Swapping residues in an antibody Fv against a DUF2185 protein

A lysine on a loop of the target, a bacterial DUF2185 domain-containing protein, meets two tyrosines and a glutamate of the starting antibody Fv. Nothing here is measured in a lab: the structures are computed, and each effect is called from the predicted interface.

Target: MFGIFKKKEVEWPFDQPKNCAVFTIRQIIEGECPIQVVYHDLEDDGWQFVSNIEYTMEDAKLVGFEEITKIDPTVFEVAKIEPGYHAWRNKVGDKWTITKTPNNWGQIRVMSSKASQIEK

Starting design: VH: QVQLVQSGAEVKKPGASVKVSCKASGYTYDYGSIHWVRQAPGQGLEWIGYISPVGDTTYYNQKFKNRVTMTRDTSTSTAYMELSRLRSEDTAVYYCARNEFDYDDGEYHKEIWGQGTTLTVSS VL: DIQMTQSPSSLSASVGDRVTITCKASQSVSLLGLNSVNWYQQKPGKAPKLLIYAASNLESGVPSRFSGSGSGTDFTLTISPVQAEDFATYYCQQDTSTDVTFGAGTKLELK

Predicted starting complex, target first:
């Protein structure tokens, strides 16, 4: 068997370094839900990795950028979305649909959870 | 540039099993999912399932859930679909398909399909 | 299981025509704003070819004469103008996370 058919390794394609903090949720970290939505935030060039579920501030996690890519390397496919855009899919391995984020939609869903204060 | 090359035609008796291979030729990244779809003679397309690049998690059409196993070997860039307890209704062309994302240019290339593997199940 | 009822089962057209093929899902395939319907073209003896994904997104290398629309349960593929190479069978597909089904197909024939 040849190990000589080298797989291409993905050169780090994101605009933030590997150790940059990114937003996610407990359900993704714990393997309960797949990554279904990725936001590239306009305000701070930040990145958010979430699911199509309702979540609260108690679910919020900040993790290193590289850690999220080890959980699901298919997020490399969305590395070139511009700030102010998000990507959607139903399941891991689906092609991402990239859409401009309305000024107050995806960011406000996450920020609204933070701004609605911690209810626990 | 990436092609999917499937194993050759199979003739089987009812009750047997078949294992179809789907090999990516050329350089590839490890992160593609593989879908399997079949088409009986003169009929439409039927989805069998897929294998995810994350943890090799499999998702099967409920119709085949207890008879199908999908695996892959990343060291050889080959995916496999095994169908057991074959019936004459399993006679079909079996296709594998894959999204192809080019990490060098950051764009999806067109979805790639294998050439198909003809399975004939006859007594 | 989500059934995809595709119509018509066949139609005849001339080069230059506008044709419309529809699919109706037995329940909504629009999940949280994502319309999970794809359209495929298949010619005899060949593997299917993806044309449209997520209801309205044109696949790479597919001519702009193909377009898709719809939401919820009702989806449409439009070909305008039909070209000689477009005579084929067309399938819609829904691909929610746990259930993927194809329509029965629409054969587009040269009149």
């Amino acid at each position: 068997m040849f190990g000589i058919f080298k797989k291409k390794e993905v050169e780090w394609p994101f605009d933030q370094p590997k150790n940059c903090a990114v937003f996610t949720i407990r359900q993704i970290i714990e393997g309960e839900c797949p990554i279904q939505v990725v936001y590239h935030d306009l305000e701070d060039d930040g990145w958010q990795f979430v699911s199509n579920i309702e979540y609260t501030m108690e679910d919020a996690k900040l993790v290193g950028f590289e850690e999220i890519t080890k959980i699901d390397p298919t997020v490399f496919e969305v590395a070139k979305i511009e700030p102010g855009y998000h990507a959607w899919r139903n399941k891991v391995g689906d092609k991402w649909t990239i859409t401009k984020t309305p000024n107050n939609w995806g960011q406000i869903r996450v920020m609204s959870s933070k701004a609605s204060q911690i209810e626990k | 540039q990436v092609q999917l090359v499937q194993s050759g035609a199979e003739v089987k008796k009812p009750g047997a099993s078949v294992k179809v291979s789907c090999k990516a030729s050329g350089y590839t990244y490890d992160y593609g999912s593989i879908h399997w779809v079949r088409q009986a003679p003169g009929q439409g397309l039927e989805w069998i399932g897929y294998i995810s690049p994350v943890g090799d998690t499999t998702y099967y059409n409920q119709k085949f859930k207890n008879r199908v196993t999908m695996t892959r070997d990343t060291s050889t860039s080959t995916a496999y679909m095994e169908l057991s307890r074959l019936r004459s209704e399993d006679t079909a062309v079996y296709y594998c398909a894959r999204n192809e994302f080019d990490y060098d240019d950051g764009e999806y290339h067109k979805e790639i399909w294998g050439q198909g593997t003809t399975l004939t199940v006859s007594s | 299981d989500i059934q995809m009822t595709q119509s018509p089962s066949s139609l005849s057209a001339s080069v230059g025509d506008r044709v419309t093929i529809t699919c109706k899902a037995s329940q909504s395939v629009s999940l949280l704003g994502l319309n999970s319907v794809n359209w495929y073209q298949q010619k005899p003896g060949k593997a299917p070819k993806l044309l449209i994904y997520a209801a309205s997104n044109l696949e790479s290398g597919v001519p702009s004469r193909f377009s898709g629309s719809g939401s919820g349960t009702d989806f449409t593929l439009t070909i305008s103008p039909v070209q000689a190479e477009d005579f084929a069978t067309y399938y819609c597909q829904q691909d929610t996370s746990t259930d993927v089904t194809f329509g029965a197909g629409t054969k587009l024939e040269l009149k």

Binder residues are marked HC (heavy chain) or LC (light chain) and numbered sequentially along each chain, without an antibody numbering scheme. Unmarked residues are the target's. Each step starts from the best design so far, the current lead.

Step 1. Binding-wise, the HC tyrosine 108 to valine variant is predicted to be severely impaired. The tyrosine packs against Glu77 and Lys95 and hydrogen-bonds to Glu77 and the Trp96 backbone. The variant cannot be placed reliably, but a short side chain without a hydroxyl presumably cannot bridge these residues.

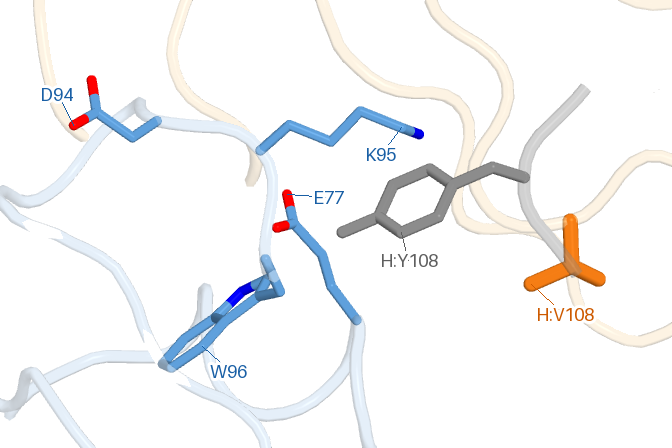
HC tyrosine 108 to valine near Glu77, Lys95 and Trp96, with the old side chain gray, the new one orange and target residues blue. The close-ups each come from a single predicted structure, whose polar contacts are dashed; only those that persist from model to model count as bonds in the text.

Step 2. Here's my read on HC tyrosine 50 to tryptophan: probably a loss in predicted affinity. The tyrosine rests against Lys91 and hydrogen-bonds to the Val92 backbone. Tryptophan is bulkier and lacks that hydroxyl, so it may fit this loop poorly, though its own contacts are uncertain.

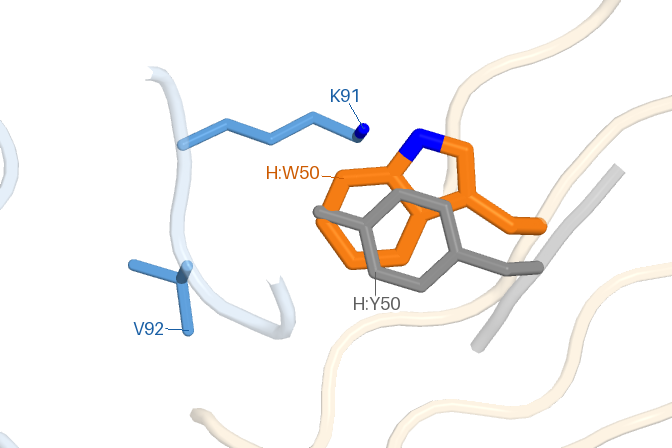
HC tyrosine 50 to tryptophan beside Lys91 and Val92.

Step 3. Judged against the current lead, LC leucine 34 to lysine with LC glutamate 59 to tyrosine confers greatly diminished modelled binding. The leucine touches Arg89 and Thr97, and the glutamate forms a salt bridge with Lys95. No dependable pose emerges. Both swaps make the binder more positive near basic residues, and either could be responsible.

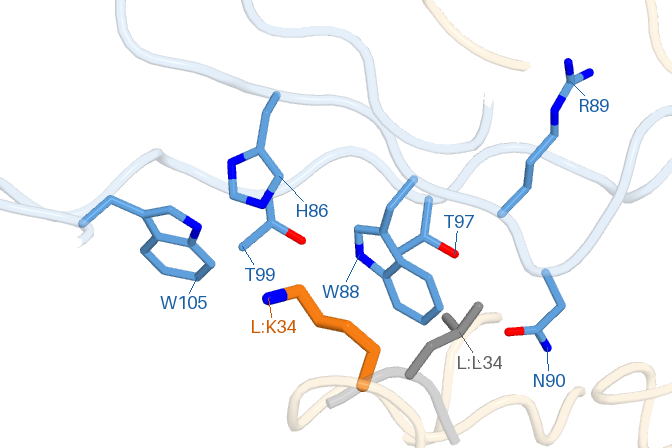
LC leucine 34 to lysine near Trp88, Arg89 and Thr97.

Step 4. Introducing HC tyrosine 31 to isoleucine, HC serine 52 to alanine and LC tyrosine 53 to asparagine sharply lowers predicted affinity. HC Tyr31 covers Val10 and Pro73, HC Ser52 grazes Val92, and LC Tyr53 lies against Lys95. Removing two rings plausibly costs packing, although the new arrangement is unresolved.

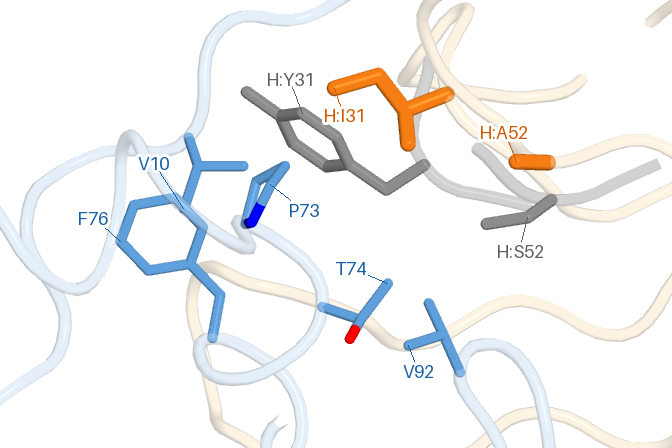
HC tyrosine 31 to isoleucine and HC serine 52 to alanine, laid onto the earlier pose near Val10, Pro73 and Val92.

Step 5. The thing to know about combining HC tyrosine 50 to asparagine, HC glycine 106 to aspartate and LC tyrosine 53 to threonine is that it weakens the modelled interaction. The tyrosines pack against Lys91 and Lys95 respectively, while the glycine only brushes Lys80. Smaller residues may leave the first two lysines uncovered, but there is no trustworthy pose to confirm it.

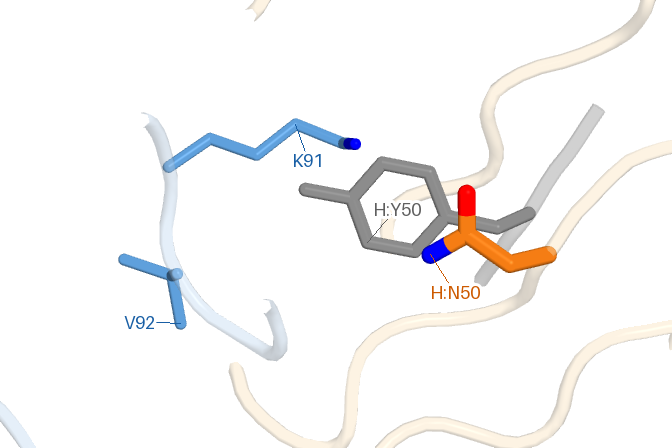
HC tyrosine 50 to asparagine beside Lys91 and Val92.

Step 6. Under HC phenylalanine 101 to arginine, predicted binding is far worse. The ring sits against Glu77, so arginine might seem to offer a salt bridge, yet the variant finds no convincing placement. Glutamate also has a hydrocarbon stem, and this position may need a flat, nonpolar face against it.

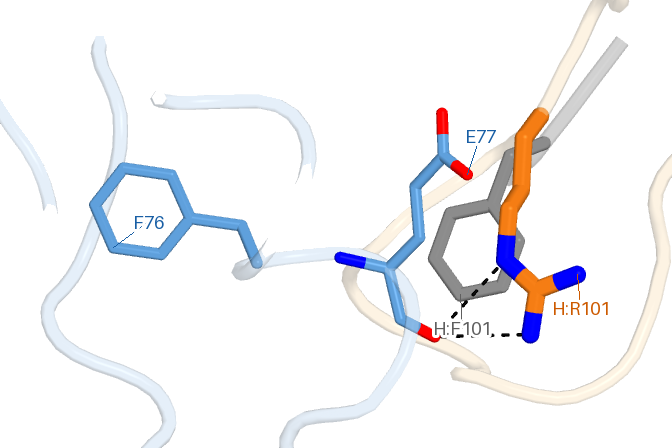
HC phenylalanine 101 to arginine beside Phe76 and Glu77.

Step 7. Binding-wise, the LC tyrosine 53 to asparagine variant is computed to be badly impaired. This isolates one swap from step 4 and shows that it is damaging by itself. The new contacts cannot be assigned, but the framework tyrosine probably gives the long Lys95 side chain a broad support that asparagine cannot. The starting design remains the current lead.

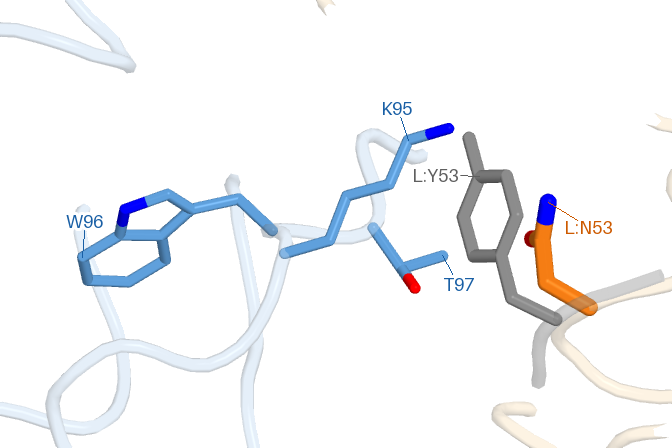
LC tyrosine 53 to asparagine near Lys95, Trp96 and Thr97.

Step 8. Here's my read on LC leucine 34 to phenylalanine with LC aspartate 95 to serine: probably a gain in predicted affinity. Where leucine meets Arg89 and Thr97, the ring reaches Val37, Asn52, Trp88 and Trp105. Serine keeps a backbone hydrogen bond with Lys91, adds one with Asn90 and removes a negative charge near Asp94. Broader packing or reduced repulsion could explain the gain, and both swaps carry forward.

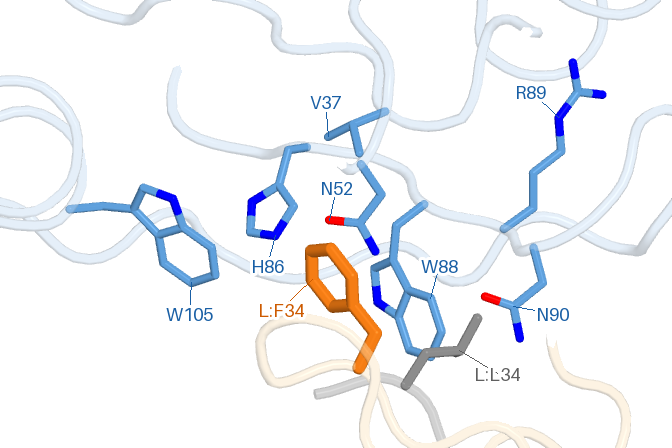
LC leucine 34 to phenylalanine among Val37, Asn52, Trp88 and Trp105.

Step 9. Judged against the current lead, LC threonine 96 to serine confers essentially no change in modelled binding. Threonine skims Asn90 and Lys91, whereas serine makes a backbone hydrogen bond with Lys91. Further bonds appear elsewhere, including one from HC Ser33 to the Gly93 backbone. These extra contacts bring no clear benefit, and the swap is dropped.

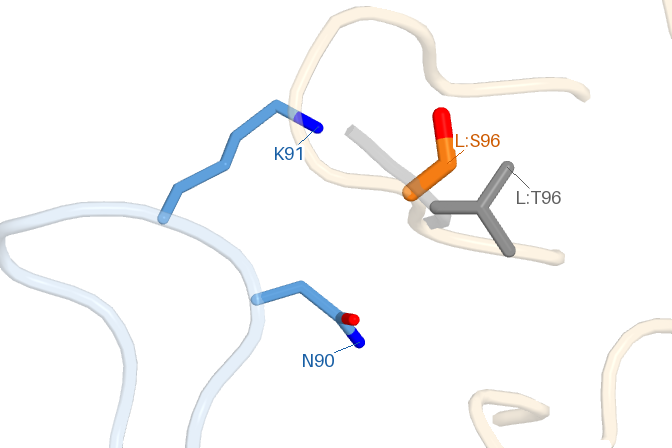
LC threonine 96 to serine beside Asn90 and Lys91.

Step 10. Introducing HC tyrosine 50 to glutamine raises predicted affinity. Glutamine preserves the packing against Lys91 and adds a hydrogen bond to Asp94, while HC Ser52 and HC Tyr59 gain contacts with the same loop. A flexible, neutral amide seems to suit a spot between opposite charges. This variant becomes the current lead.

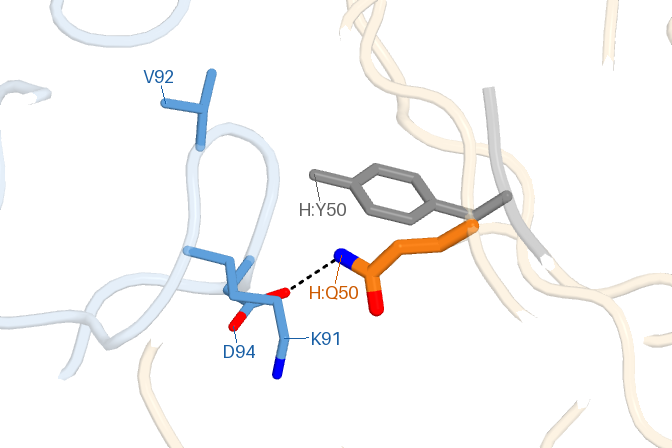
HC tyrosine 50 to glutamine near Lys91, Val92 and Asp94.

Step 11. The thing to know about LC valine 100 to threonine is that it leaves the computed interaction about where it was. Valine hardly reaches Lys91, and the similarly sized threonine hydrogen-bonds to it. Such a bond may do little more than replace one with water. The swap is not kept at this step.

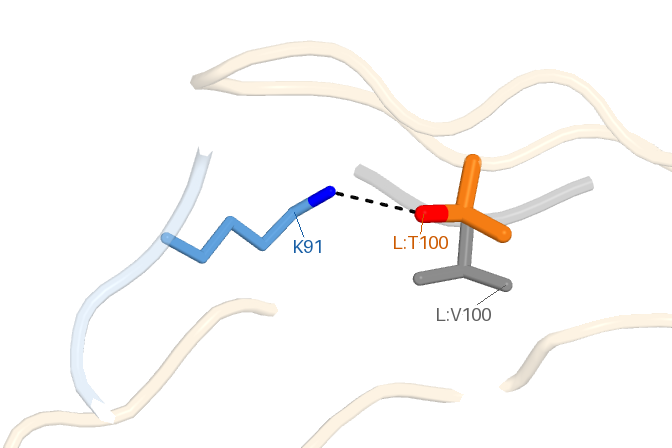
LC valine 100 to threonine beside Lys91.

Step 12. Under HC phenylalanine 101 to histidine, LC leucine 32 to glutamate and LC phenylalanine 34 to asparagine, predicted binding is much worse. The old residues lie against Glu77, Met111 and Trp88 respectively, and the variant has no well-defined pose. Making all three more polar probably sacrifices packing, but the cost cannot be divided among them.

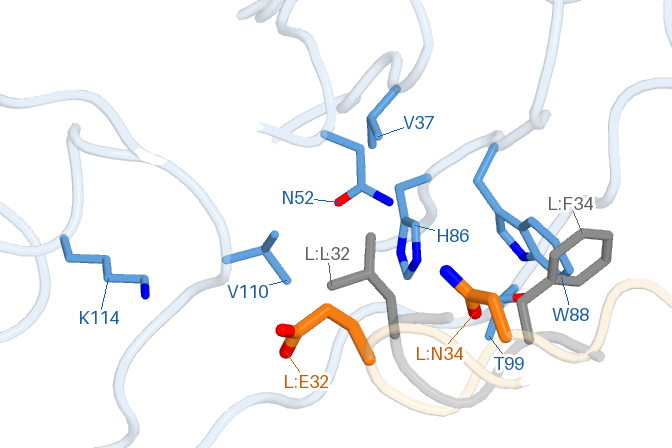
LC phenylalanine 34 to asparagine and LC leucine 32 to glutamate, shown with Asn52, Trp88 and Lys114.

Step 13. Binding-wise, the variant with LC leucine 32 to asparagine, LC serine 95 to aspartate and LC valine 100 to threonine is predicted to be improved. LC Asn32 trades contact with Met111 for packing and a hydrogen bond with Asn52. The restored aspartate forms a salt bridge with Lys91, despite nearby Asp94, and the threonine hydrogen-bonds to that lysine too. All three carry forward with shared credit, though threonine alone makes no clear difference in step 11.

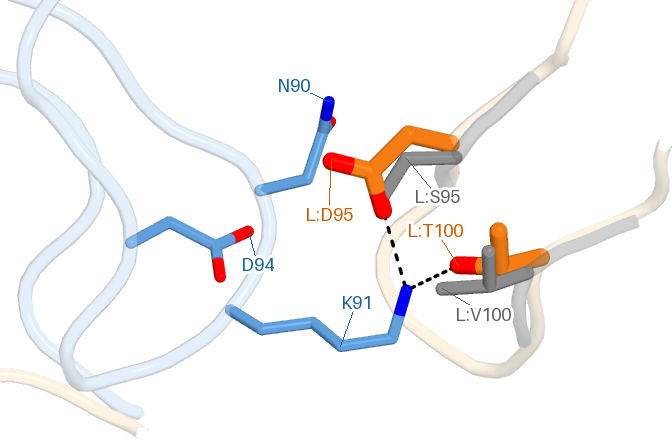
LC serine 95 to aspartate and LC valine 100 to threonine near Asn90, Lys91 and Asp94.

Step 14. Here's my read on HC glutamine 50 to tyrosine with HC tyrosine 103 to glutamate: probably no real difference in predicted affinity. The first swap loses the Asp94 bond, and the second gives up Val10, Phe76 and Glu77 for a glancing contact with Phe2. New contacts, including HC Tyr29 with Glu77, may compensate, but they do not clearly explain the tolerance. Neither swap is kept.

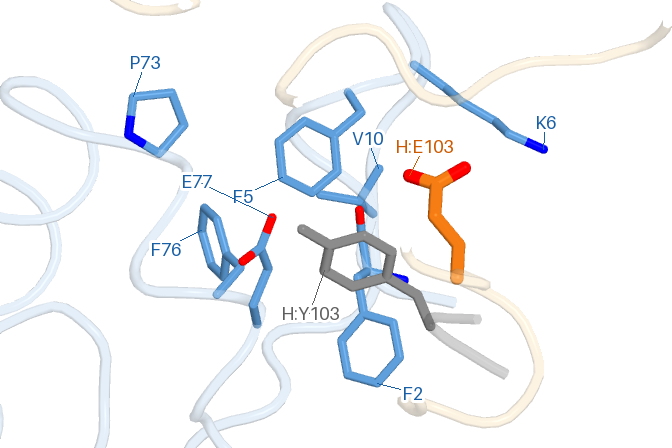
HC tyrosine 103 to glutamate, shown with Phe2, Val10, Phe76 and Glu77.

Step 15. Judged against the current lead, HC asparagine 99 to leucine confers diminished modelled binding. Both side chains touch Lys95, but HC Tyr108 stops packing against Trp96 and LC Phe34 loses His86. Leucine may subtly shift the fit, so that the cost appears elsewhere. Asparagine stays.

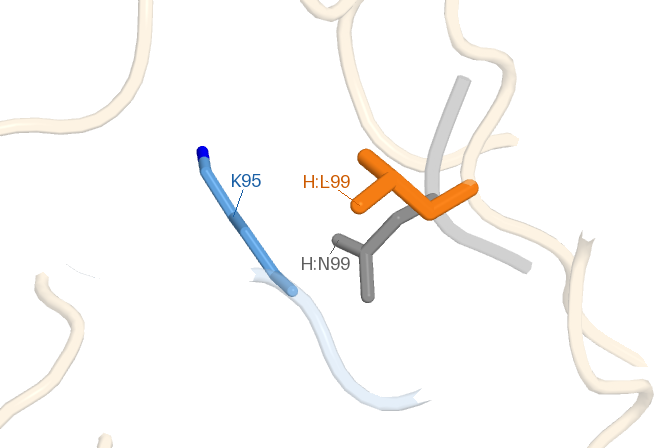
HC asparagine 99 to leucine beside Lys95.

Step 16. Introducing HC glutamine 50 to aspartate and LC phenylalanine 34 to asparagine lowers expected affinity. Aspartate gains a salt bridge with Lys91 but puts a like charge beside Asp94, glutamine's hydrogen-bond partner. Asparagine touches and hydrogen-bonds to Trp88 but gives up Val37, Asn52 and His86. Repulsion or lost packing could outweigh the new bonds, and both swaps are dropped.

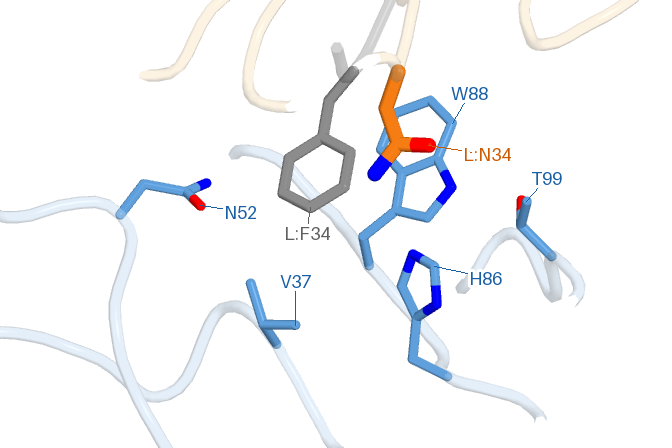
LC phenylalanine 34 to asparagine among Val37, Asn52, His86 and Trp88.

The best design overall comes from step 13. It differs from the start by HC tyrosine 50 to glutamine, LC leucine 32 to asparagine, LC leucine 34 to phenylalanine and LC valine 100 to threonine. Its predicted binding is far better than the starting design's, with moderate confidence in the modelled interface.

Final design: VH: QVQLVQSGAEVKKPGASVKVSCKASGYTYDYGSIHWVRQAPGQGLEWIGQISPVGDTTYYNQKFKNRVTMTRDTSTSTAYMELSRLRSEDTAVYYCARNEFDYDDGEYHKEIWGQGTTLTVSS VL: DIQMTQSPSSLSASVGDRVTITCKASQSVSLNGFNSVNWYQQKPGKAPKLLIYAASNLESGVPSRFSGSGSGTDFTLTISPVQAEDFATYYCQQDTSTDTTFGAGTKLELK

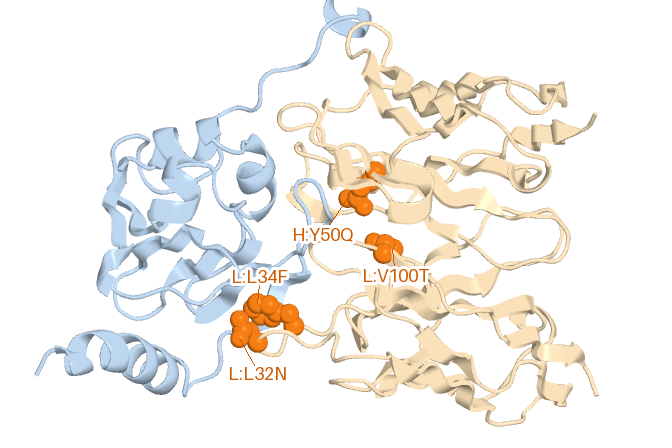
The final complex, with the target pale blue, the binder pale orange and side chains that differ from the start as orange spheres.

Against this target, the predictions favor aromatic support around Glu77 and Lys95. HC Tyr108, HC Phe101 and LC Tyr53 have the clearest case, since a single swap at each causes a large predicted loss. A ring at LC position 34 also appears to suit the Trp88 surface, though that evidence comes from combined swaps. HC Tyr103 looks more dispensable.

Around Lys91 and Asp94, the predictions favor well-placed polar groups: glutamine at HC position 50, and LC Asp95 and LC Thr100 as a set with LC Asn32, which reaches Asn52. They prefer asparagine to leucine at HC position 99. They argue against shrinking the key rings, putting tryptophan at HC position 50, making the LC more positive near Arg89 and Lys95, and giving up broad packing for the prospect of a salt bridge or hydrogen bond.